The target is a C-type lectin domain-containing protein from Percomorphaceae.

Target sequence: MVKCHFDKVLILKKKTNNKNEKTKKQEICSHYAQQGWLYFNGSFYYISSITKSWQDSRDDCLQRGAVLAIISNTEEQEFIRLQQKVMWIGLTDRETEGVWKWVDETPMTASFWYSGEPNNFNGRNEDCVVINHNYDYENNWNDAACENLNFWLCEKDM

Starting minibinder sequence: MSIEEQKVRAQNNIDKLSELIEEIADVVESGDVSEDAREELFSLAERLIKVRSMFELELMRLSQ

Predicted structure:
Amino acid sequence: MVKCHFDKVLILKKKTNNKNEKTKKQEICSHYAQQGWLYFNGSFYYISSITKSWQDSRDDCLQRGAVLAIISNTEEQEFIRLQQKVMWIGLTDRETEGVWKWVDETPMTASFWYSGEPNNFNGRNEDCVVINHNYDYENNWNDAACENLNFWLCEKDM
Amino acid sequence: MSIEEQKVRAQNNIDKLSELIEEIADVVESGDVSEDAREELFSLAERLIKVRSMFELELMRLSQ
């Protein structure tokens, strides 16, 4: 398990608030660990133990005060790959076919598609993205029908 | 070197990098530094955080 770091330098850069944060930071780290969340590089991650559609998974993350995971860099992708699960992430092209956007509406800048993906094979709208552990490669994203049932990954920034 | 020794070394590197990152934060918070130096110190801290993440991933790989 990766140790929960509370890097003061990131707080100073963001101009986020404020005081008396050291003691509360330990409480936050302990709280999320007790709730079964993983920590990596400034974010907490929740892996579901049941399966849902992409939309129901997105709604579940929102109810937890989190979002379906947004993968911004190689280190985050490698951390998630090491969890060795097939999971929904927060990437979709449901709004405009072929235009992939994260659930926070930002465009995709880093991508880790498995070779030959994305594809709309069978003429199906495969508009949602899973990380497919079965490939065990850095590039393991696959597009899938959003109504399929999969485990999912929530992310919450610290 | 055994897997356990490799884990100890990775953890030691993580701890040392965390100390350096905190020292940079202390200089930024309480130091009398120029705006240019402040920006460079943030950039340096972010690079150190990235390297620390690499050792954290190594430790995770060694832990399977």

All structures and effects on binding reported here come from computation rather than experiment.

## Variant 1: E22→D and L57→F

If E22→D and L57→F are introduced into the starting binder, the first baseline, predicted binding is severely impaired. The variant has no reliable bound pose. Binder E22 only grazed target F6 and K8, whereas L57, on the second helix, nestled among target F40, E75, E78 and F79. A rigid ring may not fit there, though neither mutation is tested alone.

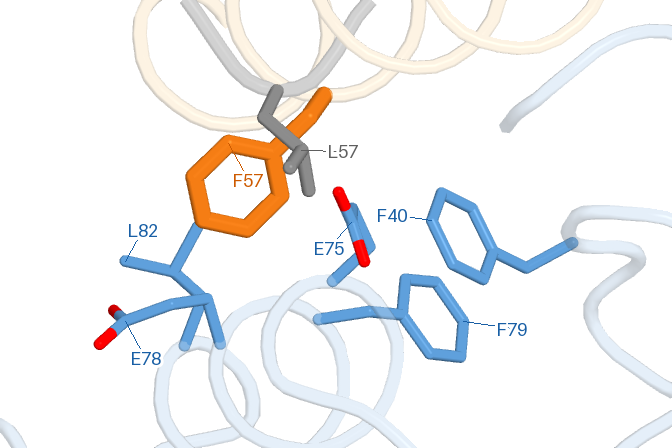
L57→F beside target F40, E75, E78, F79 and L82, with the old side chain gray, the new one orange and target residues blue. Here and below, any dashes link polar atoms that lie close in one sampled model; only those that persist from model to model count as bonds in the text.

## Variant 2: D26→E and I49→Y

Carrying D26→E and I49→Y, the binder is predicted to bind much like the baseline. On the first helix, E26 loses the salt bridge that D26 made with target K8. On the second, Y49 keeps the contacts with target D7 and L10 and adds V9. The gains and losses may cancel, and the baseline stays.

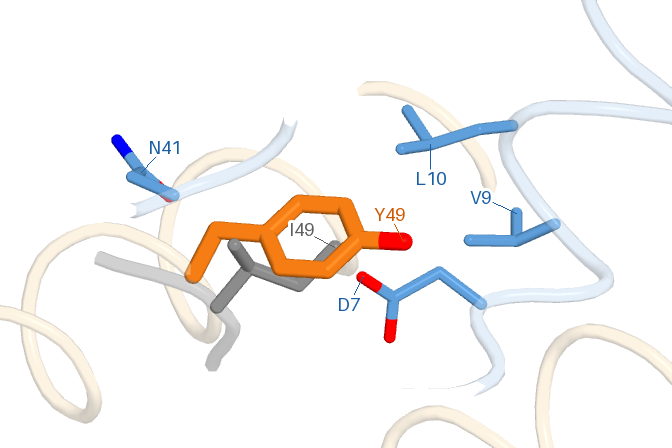
I49→Y with target D7, V9, L10 and N41.

## Variant 3: A45→G and E46→D

The mutations A45→G and E46→D leave predicted affinity about the same. Without a side chain, G45 loses touch with target V9. The shorter D46 still forms a salt bridge with target K13 but no longer lies against it. Neither lost contact appears essential.

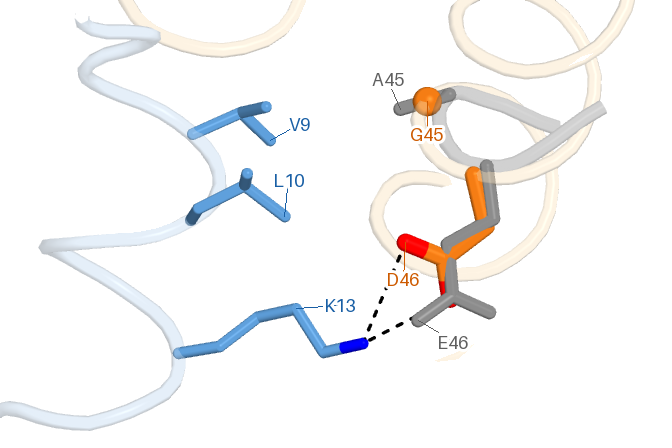
A45→G and E46→D with target V9, L10 and K13.

## Variant 4: F42→I and M54→R

The binder is modified through F42→I and M54→R, and its predicted affinity rises. I42 keeps contact with target V9 and K13 but gives up L12. M54 scarcely reached target E75, whereas R54 rests against it and pairs with its negative charge. Binder E35 also gains a salt bridge with target K15. Closer contact with E75 may help, but either mutation could be responsible. Both enter the new baseline.

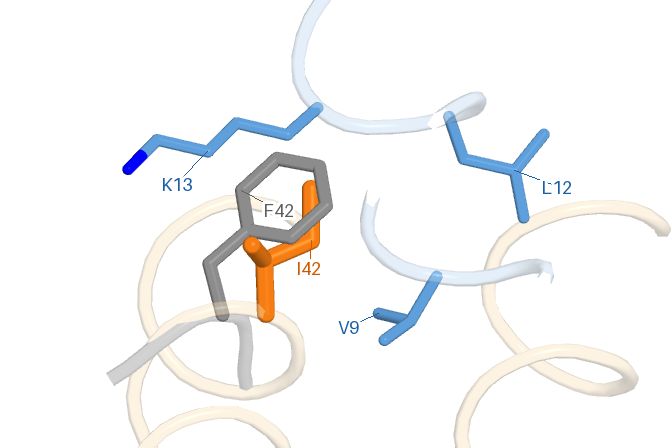
F42→I with target V9, L12 and K13.

## Variant 5: E29→M and E46→K

Here E29→M and E46→K keep modelled binding steady. M29 cannot form the salt bridge with target K8, but it stays against L12 and reaches N18. K46 abandons target K13 for L10, plausibly because like charges repel. Both original salt bridges seem replaceable, but the pair is not kept.

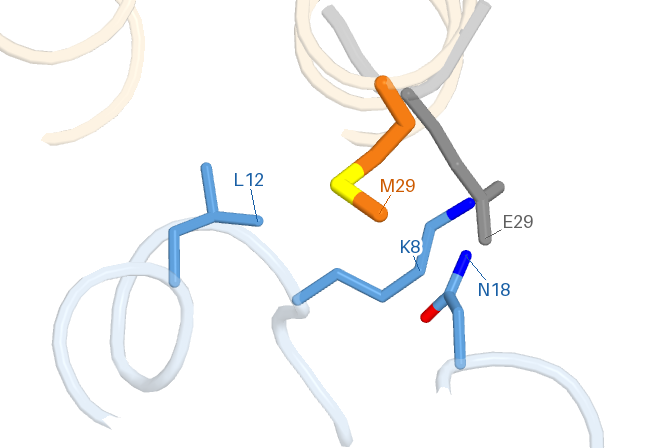
E29→M with target K8, L12 and N18.

## Variant 6: E29→L and K50→G

With E29→L and K50→G, the binder is expected to bind about as well as before. L29 retains contact with target L12 without the K8 salt bridge. G50 loses contact with target E75, while binder S53 gains a hydrogen bond to target N41. Binder R54 may engage E75 well enough to make K50 dispensable.

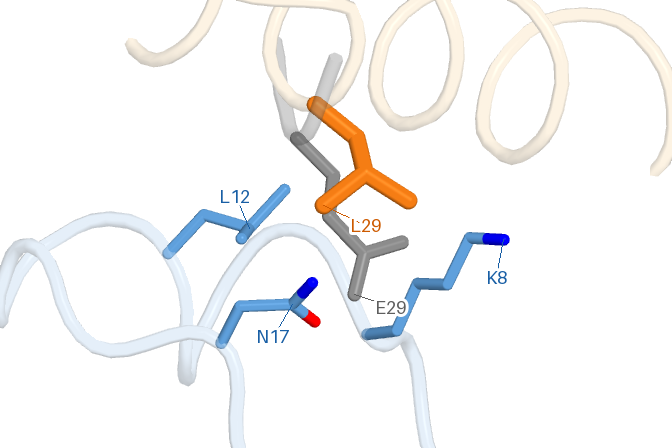
E29→L with target K8, L12 and N17.

## Variant 7: E56→M and Q64→L

If E56→M and Q64→L are introduced, the prediction is essentially no change in binding. M56 loses a hydrogen bond to target H5 and only brushes V2. At the binder's C-terminus, L64 trades hydrogen bonds to target Q84 and the L82 backbone for simple contact with Q84. These polar bonds may be worth little because water can satisfy the same groups.

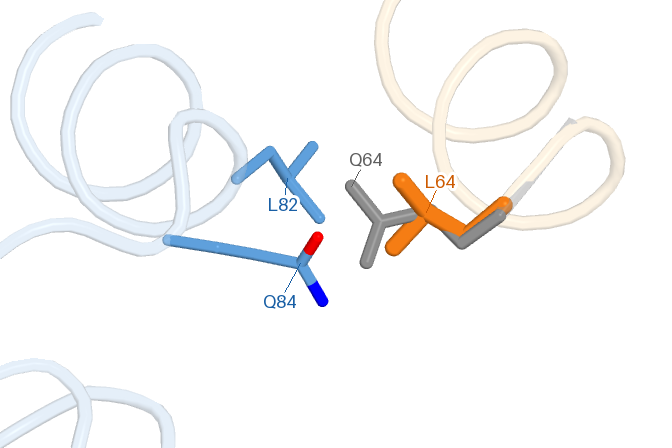
Q64→L with target L82 and Q84.

## Variant 8: I49→H and L57→Y

Carrying I49→H and L57→Y, the binder is predicted to bind far worse than the baseline. No dependable pose emerges, so the new contacts are unknown. H49 is more polar than the isoleucine that met target D7 and L10, and could contribute. However, this is the second large loss involving a ring at binder position 57, suggesting limited room beside target F40 and F79.

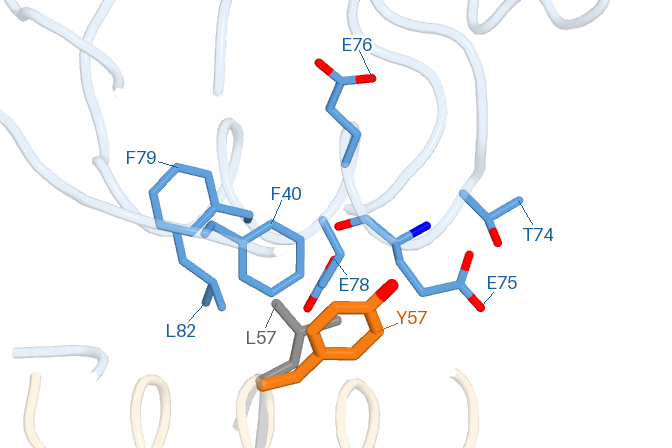
L57→Y, laid onto the earlier design's pose, with target F40, T74, E75, E76, E78, F79 and L82.

## Variant 9: A45→V and R54→K

The mutations A45→V and R54→K leave computed affinity roughly unchanged. V45 touches target V9 as alanine did, although binder A25 loses V9 and binder I49 loses target L10. K54 remains against target E75 without the salt bridge, so that bond alone probably does not explain the gain in variant 4.

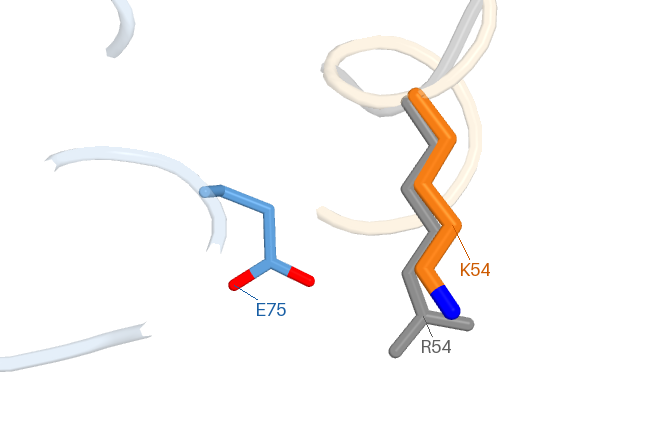
R54→K with target E75.

## Variant 10: A25→E and R52→D

The binder is altered through A25→E and R52→D, and its predicted affinity falls. E25 contacts target K8 and L12 instead of K8 and V9, and binder D26 and E29 lose their salt bridges with K8. D52 loses the salt bridge with target D7, whose charge it now shares, and hardly reaches H5. Crowding at position 25 and charge reversal at 52 are both plausible causes.

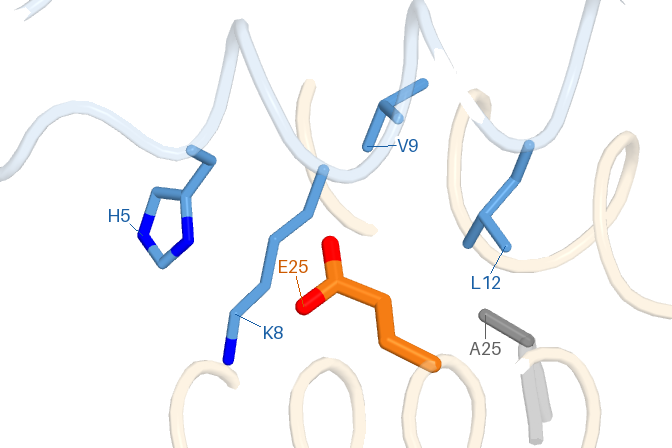
A25→E with target H5, K8, V9 and L12.

## Variant 11: N12→H and E29→D

Here N12→H and E29→D make little difference to predicted binding. Binder position 12 has no lasting contact with the target in either form. D29 preserves the salt bridge with target K8 and the contact with L12, and adds a hydrogen bond to N18 without evident benefit.

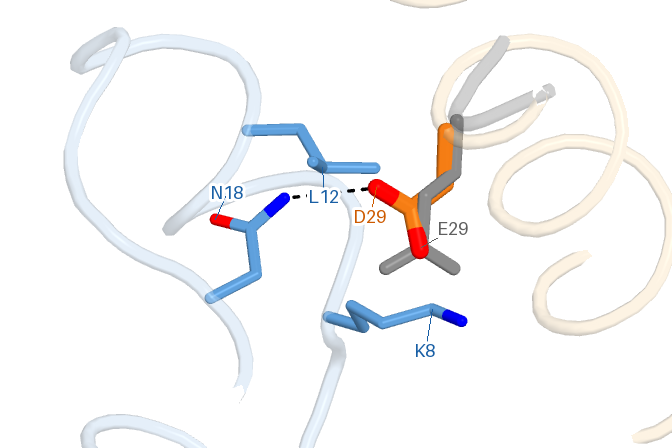
E29→D with target K8, L12 and N18.

## Variant 12: S18→D and L57→Y

With S18→D and L57→Y, the binder is expected to bind far worse, and its placement on the target is uncertain. Binder S18 made only marginal contact with target H5. The likelier cause is again the ring replacing L57 among target F40, E75, E78 and F79, since the loss recurs with different accompanying mutations.

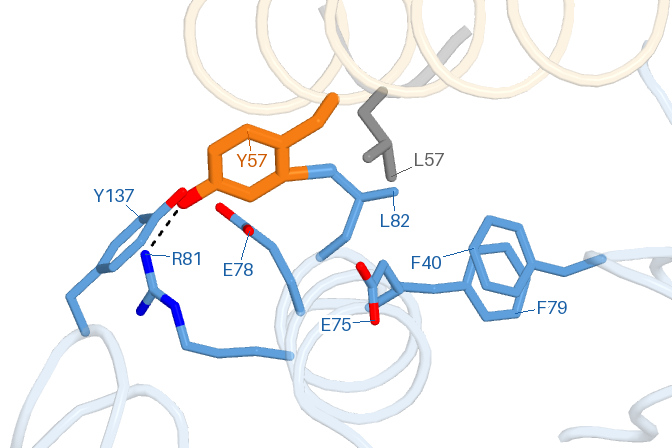
L57→Y with target F40, E75, E78, F79, R81, L82 and Y137.

## Variant 13: A25→I and L57→V

If A25→I and L57→V are introduced, predicted binding is impaired. Like E25, I25 meets target L12 instead of V9, and binder E22 and D26 lose salt bridges with target K8. The shorter V57 still touches target F40 and E78 but no longer reaches E75 or F79. Too much bulk at 25, too little at 57, or both may be responsible.

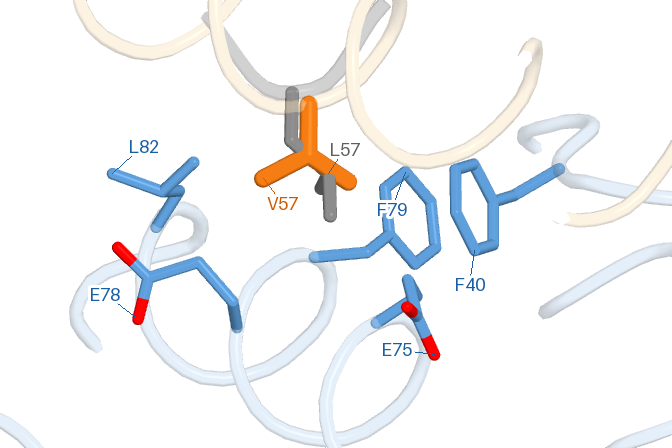
L57→V with target F40, E75, E78, F79 and L82.

## Variant 14: V28→I and V51→A

Carrying V28→I and V51→A, the binder is predicted to bind better than the baseline. I28 lies against target L12 as valine did, and position 51 has no persistent target contact before or after. Binder I21 gains contact with target D7, while I42 loses V9. A snugger hydrophobic fit at L12 is possible, but the contacts do not clearly explain the gain. Both mutations are carried forward.

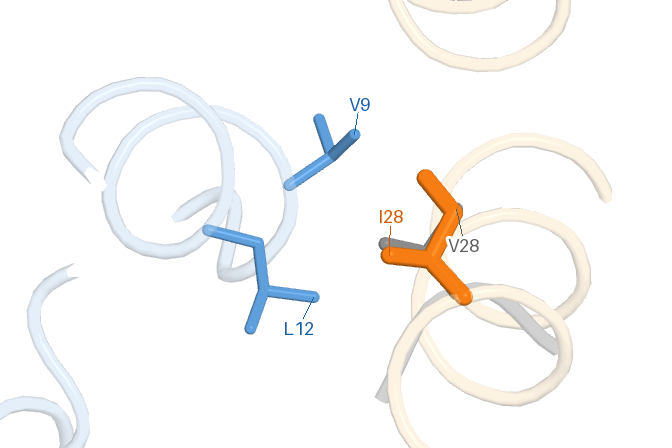
V28→I with target V9 and L12.

## Variant 15: A25→I and R61→Q

The mutations A25→I and R61→Q lower predicted affinity sharply. I25 again exchanges target V9 for L12, and binder I21 loses contact with target D7. Q61 keeps the contact with target L82 but lacks arginine's positive charge. All three variants that enlarge A25 fare worse, suggesting that the first helix needs a small residue here, although a cost from Q61 cannot be excluded.

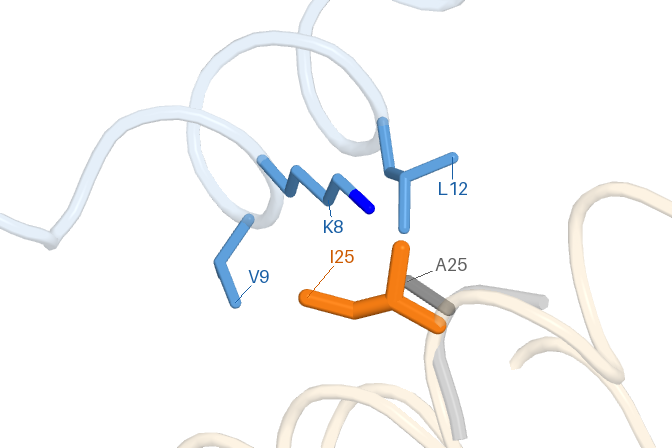
A25→I with target K8, V9 and L12.

## Variant 16: E46→K and S53→A

The binder is changed through E46→K and S53→A, and its modelled affinity rises. K46 contacts target L10, but its charge now sits near that of target K13, with which E46 formed a salt bridge. A53 keeps contact with target F40 and adds N41, while binder E29 gains a hydrogen bond to target N18. Alanine favors helices and suits an aromatic neighbor, and E46→K brought no gain in variant 5. This points toward S53→A without isolating it. Both join the baseline.

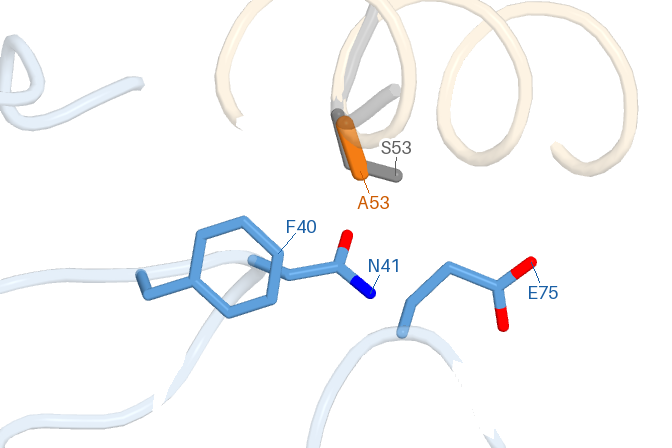
S53→A with target F40, N41 and E75.

## Variant 17: E29→L and L57→Y

Here E29→L and L57→Y greatly reduce predicted binding and leave no trustworthy pose. Binder E29 engaged target K8, L12 and N18, but leucine was tolerated at this position in variant 6. Suspicion therefore falls once more on tyrosine in the site that L57 fills beside target F40 and F79.

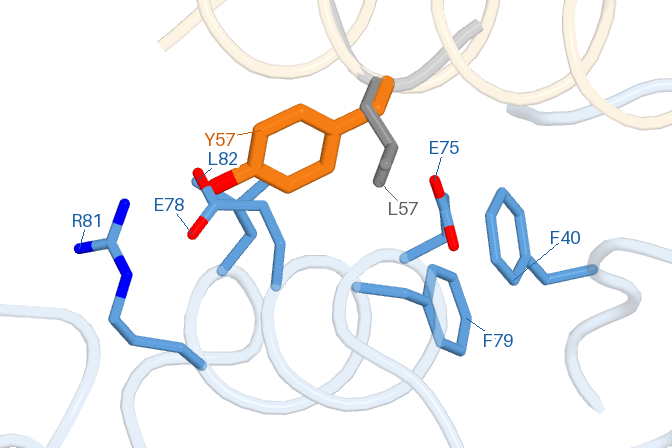
L57→Y, laid onto the earlier design's pose, with target F40, E75, E78, F79, R81 and L82.

## What the predictions favor

The best design is variant 16, which carries V28→I, F42→I, E46→K, V51→A, S53→A and M54→R. It has a confidently modelled interface and is predicted to bind far better than the starting binder.

Final sequence: MSIEEQKVRAQNNIDKLSELIEEIADVIESGDVSEDAREELISLAKRLIKARARFELELMRLSQ

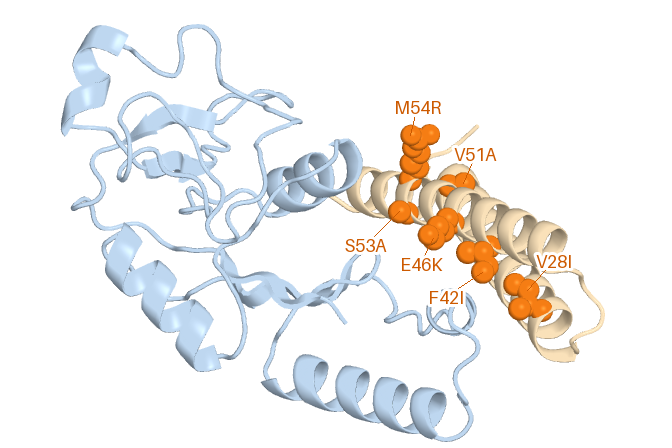
The whole final complex, with the target pale blue, the binder pale orange and side chains that differ from the start as orange spheres.

The predictions favor closely fitted nonpolar side chains at two patches. Around target F40, E75, E78 and F79, they favor leucine at binder position 57, flanked by A53 against target F40 and M60 against F79 and L82. Along target D7 to L12, they favor a small alanine at binder position 25, with isoleucines at 21, 28 and 49 meeting target D7, L12 and L10.

Complementary charges accompany these patches. Binder E22, D26 and E29 pair with target K8, while binder R52, R54 and R61 pair with target D7, E75 and E78, respectively. Several individual polar bonds appear expendable, and binder positions 29, 45 and 46 accept varied side chains.

Because mutations come in pairs, single-residue preferences remain inferences. The predictions argue most strongly against an aromatic ring at binder position 57 or a larger residue at 25, and more tentatively against shortening L57 or removing the positive charge at 52 or 61.